# A minibinder for a molybdate-binding periplasmic protein

This site on a gammaproteobacterial molybdate-binding periplasmic protein posed two chemical problems: covering a patch of aromatic and aliphatic side chains, and satisfying the backbone hydrogen-bonding groups along a strand edge. The 64-residue starting binder met the patch with its second helix and the edge with its second strand.

Target sequence: MLLRKTPSKTDTRETLLGNSLVVVAPTASKQGDIAIDAKTDWASLLKGGRLAVGDPDHVPAGIYAKEALQKLGAWDTLSSKLAPAEDVRGALALVQRDEAPLGIVYGSDAVAGKGVKVVGTFPEDSHKKVEYPIAIVKGHDNPSVTAFYSYLKGPEAAKVFQKYGFTTKQ

Starting binder: MKKLVIRFTKKEMKKFNEKELEKIAKRIKEAEGIDKDDEPSKYYEEESSNSPDDIYIIIWFPFN

Nothing was measured in a lab; structures and outcomes alike came from computer prediction. Each step was made on, and compared with, the best design so far.

## The hydrophobic patch and its margins

Step 1 combined Leu21Ile, Glu45Leu and Ile59Thr. Binder Leu21 had packed against target Tyr151, Ala157 and Val160, Glu45 had grazed target Leu3 and Thr6, and Ile59 had met target Ile134. The swaps seemed to hurt predicted binding badly and were dropped. No reliable pose emerged. A polar threonine may have suited Ile134 poorly, but no swap could be singled out.

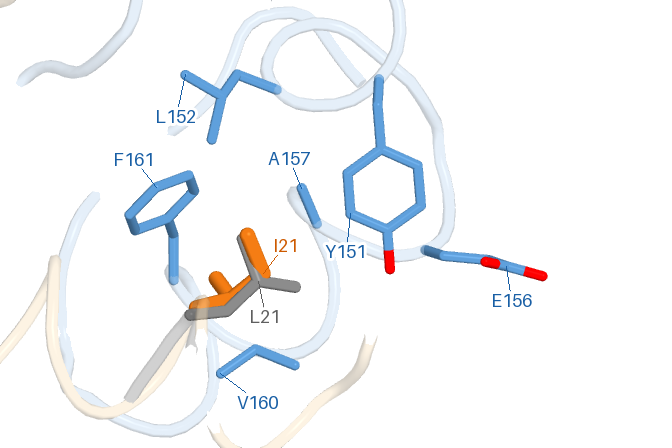
Leu21Ile near target Tyr151, Ala157 and Val160, with the old side chain gray, the new one orange and target residues blue. Dashes in these pictures mark polar contacts in a single prediction; the text counts only contacts that most of the models share.

Step 2 made Phe8Gln in the first strand, where phenylalanine had rested on target Phe148. The model estimated that binding stayed about the same, and the swap was not kept. Glutamine still reached Phe148, suggesting that this contact did not need a ring.

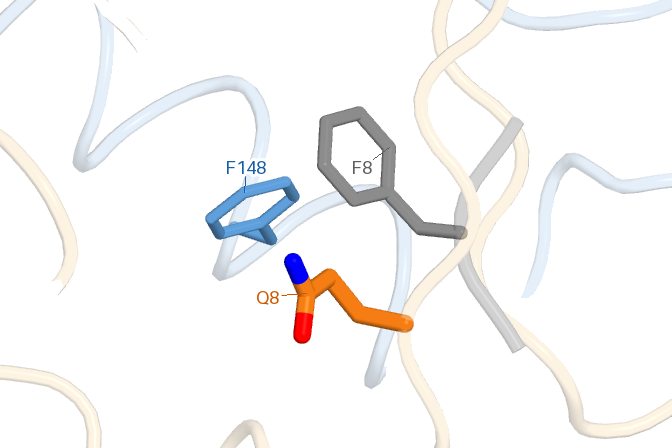
Phe8Gln beside target Phe148.

Step 3 combined Glu12Val, Glu32Val and Phe63Tyr. Binder Glu12 had no steady partner, and Phe63 had touched target Pro60. Glu32 had lain against target Tyr106 and Tyr132, hydrogen-bonding to the latter, near the like-charged Asp109. The modeled trio appeared to leave binding unaffected and was set aside. Val32 retained both tyrosine contacts, while Tyr63 only brushed Pro60. Relief of charge repulsion may have offset the lost hydrogen bond.

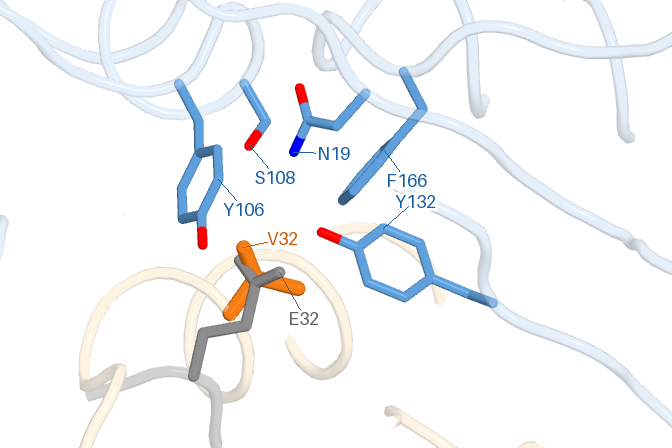
Glu32Val near target Tyr106 and Tyr132.

Step 4 made Glu22Phe, Ile24Met and Glu45Ala. In the binder's second helix, Glu22 had formed a salt bridge with target Lys163 and touched Tyr164, while Ile24 had met target Phe161. Glu45 had been marginal. This variant was a drop, predicted to bind far worse. Its placement was uncertain, leaving removal of the salt bridge as just one possible cause.

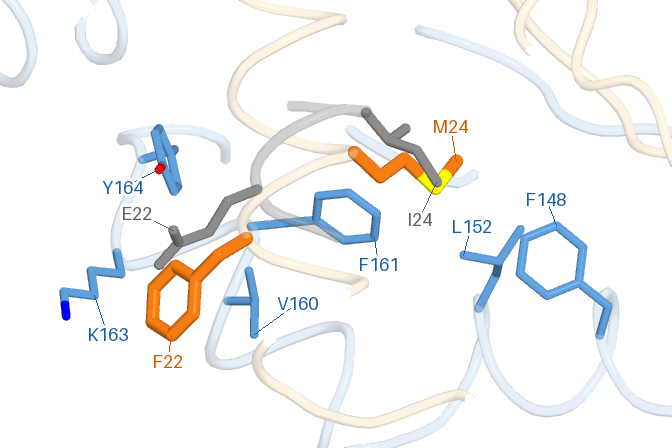
Glu22Phe and Ile24Met near target Phe161, Lys163 and Tyr164.

## The strand edge and the binder's tail

Step 5 tried Phe63Arg, replacing the ring that lay on target Pro60. Binding fell, per the model, and phenylalanine stayed. Arginine only skimmed target Pro60 and Ile63, and binder Pro62 lost target Val130. A flexible, charged side chain probably covered this nonpolar spot less well than a ring.

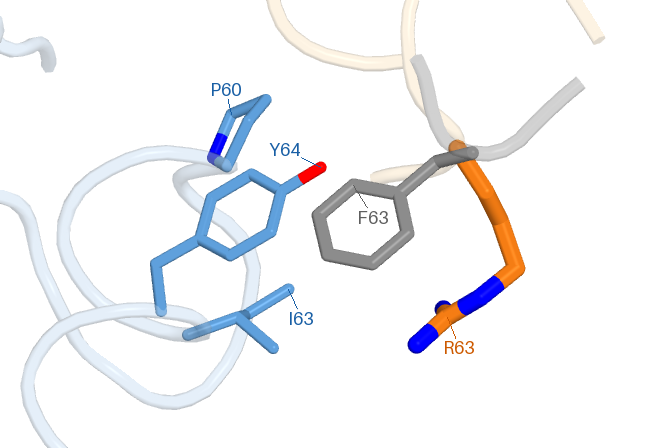
Phe63Arg near target Pro60, Ile63 and Tyr64.

Step 6 made Trp60Phe in the second strand. Tryptophan had touched target Arg13, Pro133, Ile134 and Ala135, with a backbone hydrogen bond to Pro133. Computed binding was much tighter, and this became the best design so far. Phe60 retained the hydrogen bond, gave up Ile134 and reached target Ser8, while binder Leu21 gained target Phe161. The smaller ring may have let the binder settle better across both strand and patch.

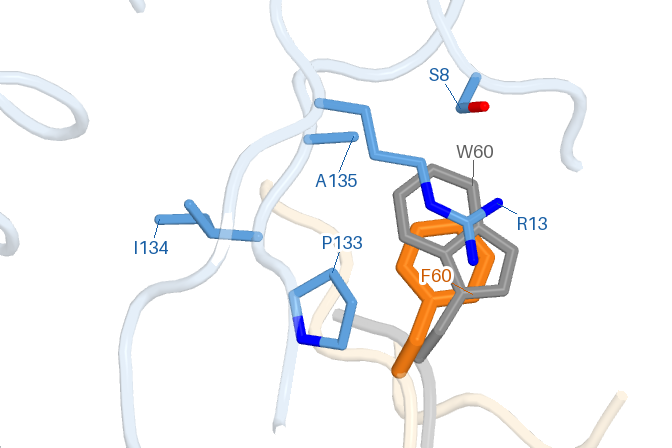
Trp60Phe among target Ser8, Arg13, Pro133 and Ala135.

## The periphery

Step 7 combined Val5Ile, Pro40Leu and Tyr43Lys. Binder Val5 had touched target Thr6; the other two, in the third helix, had no steady target contact. The swaps seemed to help predicted binding, and all three were carried forward. None of the new side chains held a steady contact, but binder Ile28 gained target Leu17, Glu45 gained target Pro7, and Ser48 made a backbone hydrogen bond to target His140. The benefit was probably indirect and could not be assigned to one swap.

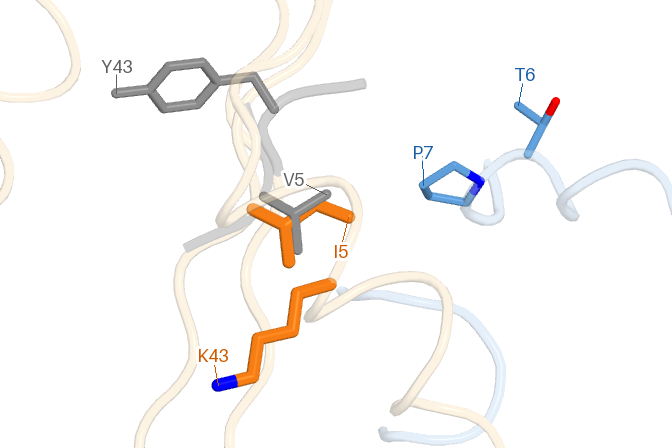
Val5Ile and Tyr43Lys with target Thr6 and Pro7.

Step 8 made Asp37Glu, at a loop residue with no lasting target contact. The model estimated that this sharply diminished binding, and it was discarded. Glutamate found no partner either, yet binder Ile57 lost target Tyr149 and Leu152, and Ile28 lost target Leu17. Local contacts did not explain this; the shorter aspartate may have supported the loop's shape.

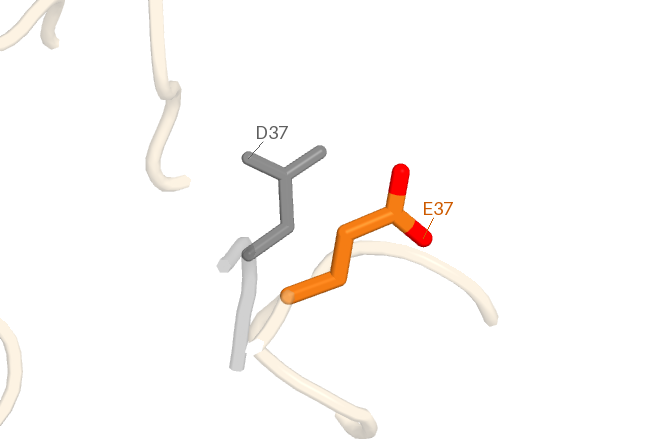
Asp37Glu, with no target residue close enough to be drawn.

## The tail and the helix face

Step 9 combined Lys10Glu, Ser41Asp and Phe63Tyr. Only Phe63 had steadily touched the target, at Pro60 and Ile63. The modeled combination appeared to impair binding severely and was rejected. Asp41 formed a salt bridge with target Arg4 and Tyr63 added target Tyr64, but binder Ile28 lost target Leu17 and Lys29 lost target Ala112 and Phe166. The new contacts may have come at the expense of the second helix's fit.

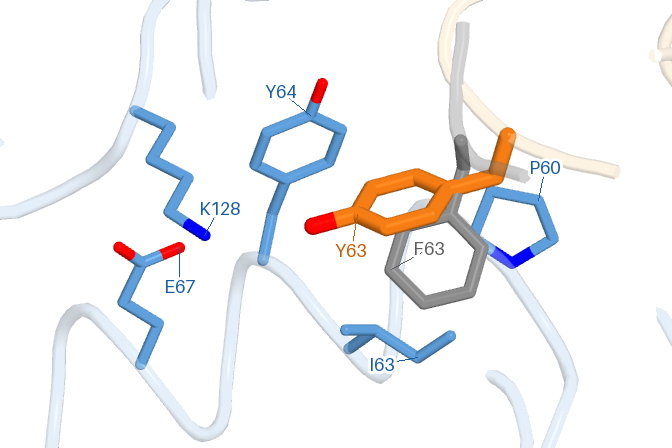
Phe63Tyr near target Pro60, Ile63 and Tyr64.

Step 10 made Met13Val, Asn17Pro and Ala25Val. Binder Met13 had touched target Phe148, Asn17 had no steady partner, and Ala25 had sat against target Phe161 and Tyr164. With weaker predicted binding, this variant was dropped. Val13 kept Phe148, Pro17 reached target Tyr151 and Val25 added target Phe166. However, binder Phe16 lost target Phe148 and Tyr151, and Glu22 lost its salt bridge, losses that plausibly outweighed the gains.

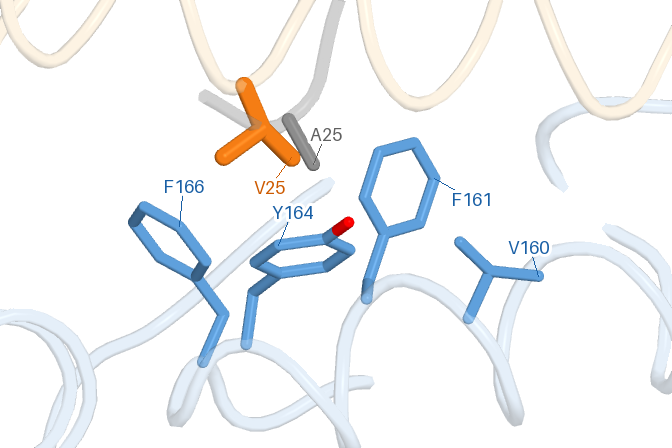
Ala25Val near target Phe161, Tyr164 and Phe166.

Step 11 tried Phe63Tyr alone, at the ring resting on target Pro60 and Ile63. Binding held steady, per the model, and phenylalanine was retained. Tyrosine kept only Pro60, suggesting that either ring served here and that step 9's loss involved its other swaps.

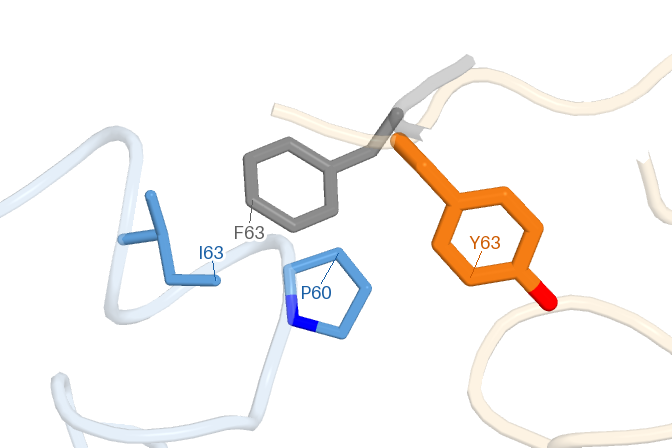
Phe63Tyr beside target Pro60 and Ile63.

## Along the paired strands

Step 12 combined Phe16Tyr, Glu32Ala and Ile57Tyr. Binder Phe16 had packed against target Phe148 and Tyr151, Glu32 against target Tyr106 and Tyr132, and Ile57 among target Ile134, Phe148, Tyr149 and Leu152. Computed binding was far weaker, and none was kept. The complex had no dependable pose. Tyrosine may have been too bulky and polar for Ile57's pocket, though that swap was never isolated.

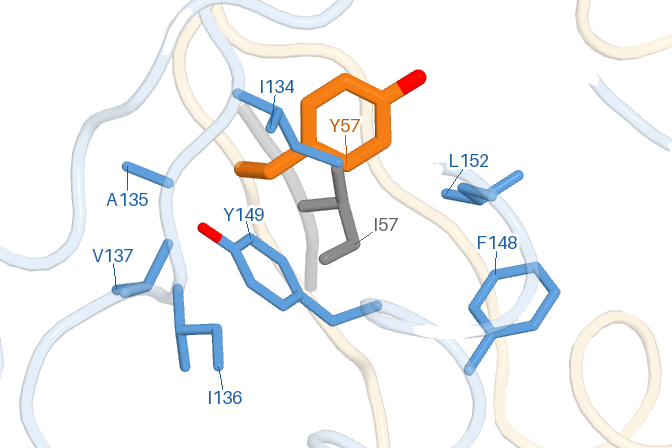
Ile57Tyr among target Ile134, Phe148, Tyr149 and Leu152.

Step 13 made Phe60Tyr, where phenylalanine had met target Arg13 and Pro133. The change seemed to hurt predicted binding and was not adopted. Tyrosine kept those contacts and the backbone hydrogen bond and added target Ala135, but binder Ile28 lost target Leu17. Together with the tryptophan result, this suggested a preference for a compact ring without a polar group.

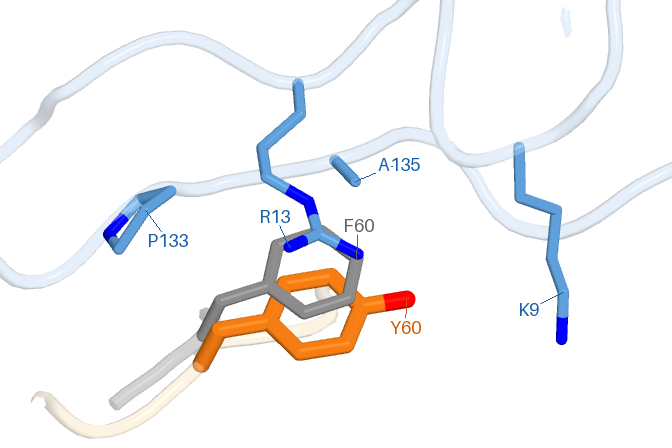
Phe60Tyr near target Arg13, Pro133 and Ala135.

## The second helix and its surroundings

Step 14 combined Met1Ser, Glu32Lys and Glu45Asp. Binder Met1 had touched target Arg13, Glu32 had met target Tyr106 and hydrogen-bonded to Tyr132, and Glu45 had touched target Pro7. The model estimated that binding diminished greatly, and the set was discarded. Lys32 traded its hydrogen bond for one to target Ser108 and a salt bridge with Asp109. The shorter Ser1 and Asp45 lost their contacts, and binder Ser48 left target His140, so the new charge pair apparently could not compensate.

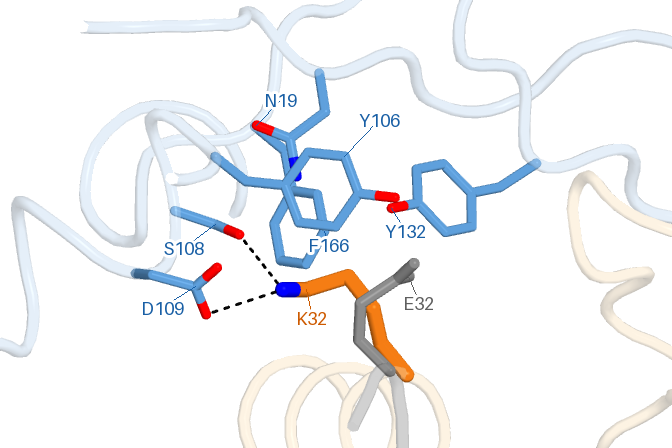
Glu32Lys near target Tyr106, Ser108, Asp109 and Tyr132.

Step 15 tested Asn17Pro alone, at the loop position just before the second helix, which had no steady target contact. The modeled swap appeared to impair binding heavily and was rejected. Proline grazed target Tyr151, while binder Ile28 lost target Leu17 and Ile57 lost target Leu152. Asparagine often caps a helix, and losing that cap may have shifted this one.

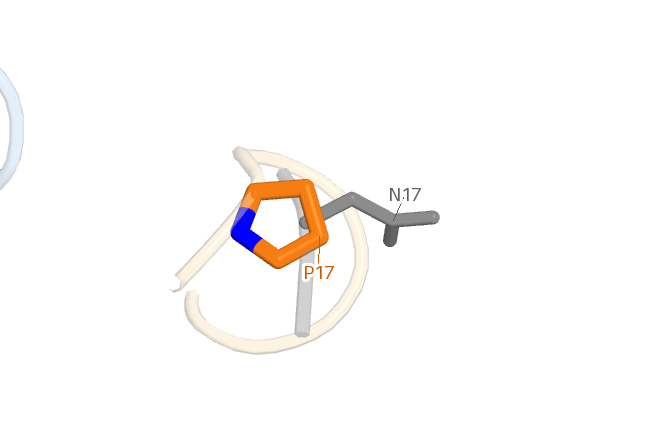
Asn17Pro, with no target residue near enough to be shown.

Step 16 made Leu21Ile, Lys26Met and Ser51Thr. Binder Leu21 had lain among target Tyr151, Ala157, Val160 and Phe161, Lys26 had touched target Tyr164, and Ser51 had made a backbone hydrogen bond to target His140. This variant was predicted to bind worse and was dropped. Ile21 retained all four partners, but Met26 and Thr51 only brushed theirs. The lost hydrogen bond may have contributed, although the swaps were not separated.

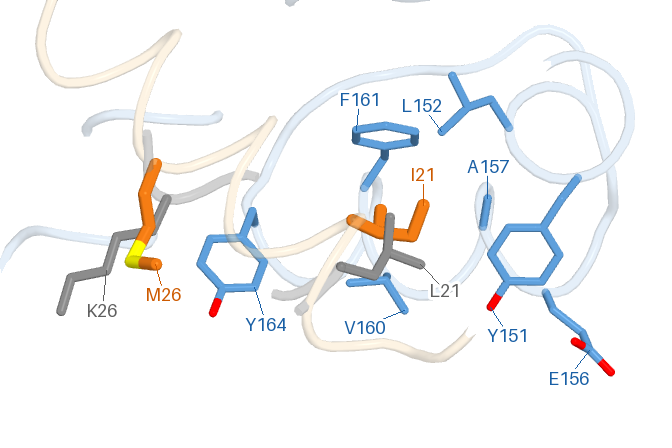
Leu21Ile and Lys26Met near target Tyr151, Val160, Phe161 and Tyr164.

Step 17 tried Ala25Val alone, where alanine had sat against target Phe161 and Tyr164. Binding dropped, per the model, and alanine stayed. Valine kept both contacts, but binder Ile28 lost target Leu17 and Glu45 lost target Pro7. As in step 10, the branched side chain may have nudged the helix out of position.

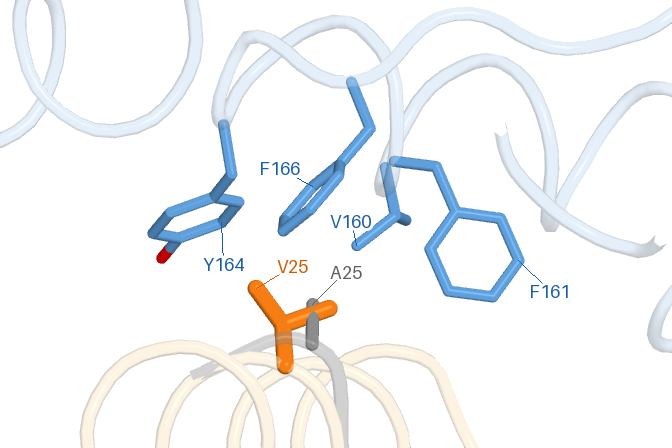
Ala25Val beside target Phe161 and Tyr164.

## The whole interface

The best design overall came from step 7 and carried Val5Ile, Pro40Leu, Tyr43Lys and Trp60Phe. It was predicted to bind far better than the start, with a confidently modeled interface.

Final binder: MKKLIIRFTKKEMKKFNEKELEKIAKRIKEAEGIDKDDELSKKYEEESSNSPDDIYIIIFFPFN

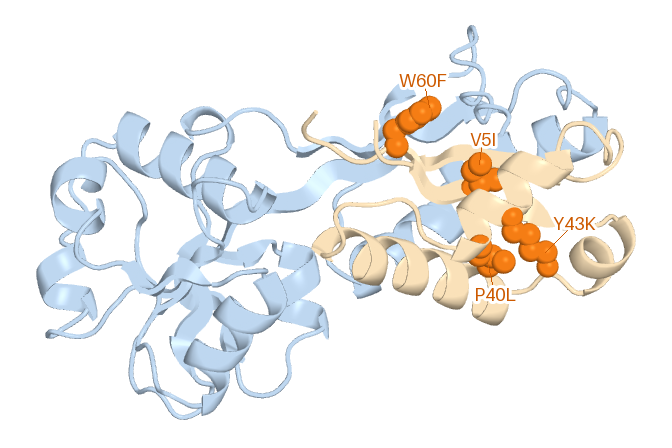
The final complex, with the target pale blue, the binder pale orange and side chains that differ from the start as orange spheres.

The predictions favored a binder strand paired with target Pro133 and Ala135, with phenylalanine rather than tryptophan or tyrosine at binder position 60. The best model covered the target's hydrophobic patch with binder Phe16, Leu21, Ile28 and Ile57, alongside a Glu22 salt bridge to target Lys163 and backbone hydrogen bonds to target His140, though none of these was tested alone.

Against target Phe161 and Tyr164, the predictions preferred a small alanine at binder position 25 over valine. Beside target Pro60, they favored phenylalanine or tyrosine at position 63 over arginine. They argued against proline at 17 and glutamate at 37, loop positions that mattered without steadily touching the target, and against sets of swaps that gained a salt bridge while giving up existing packing.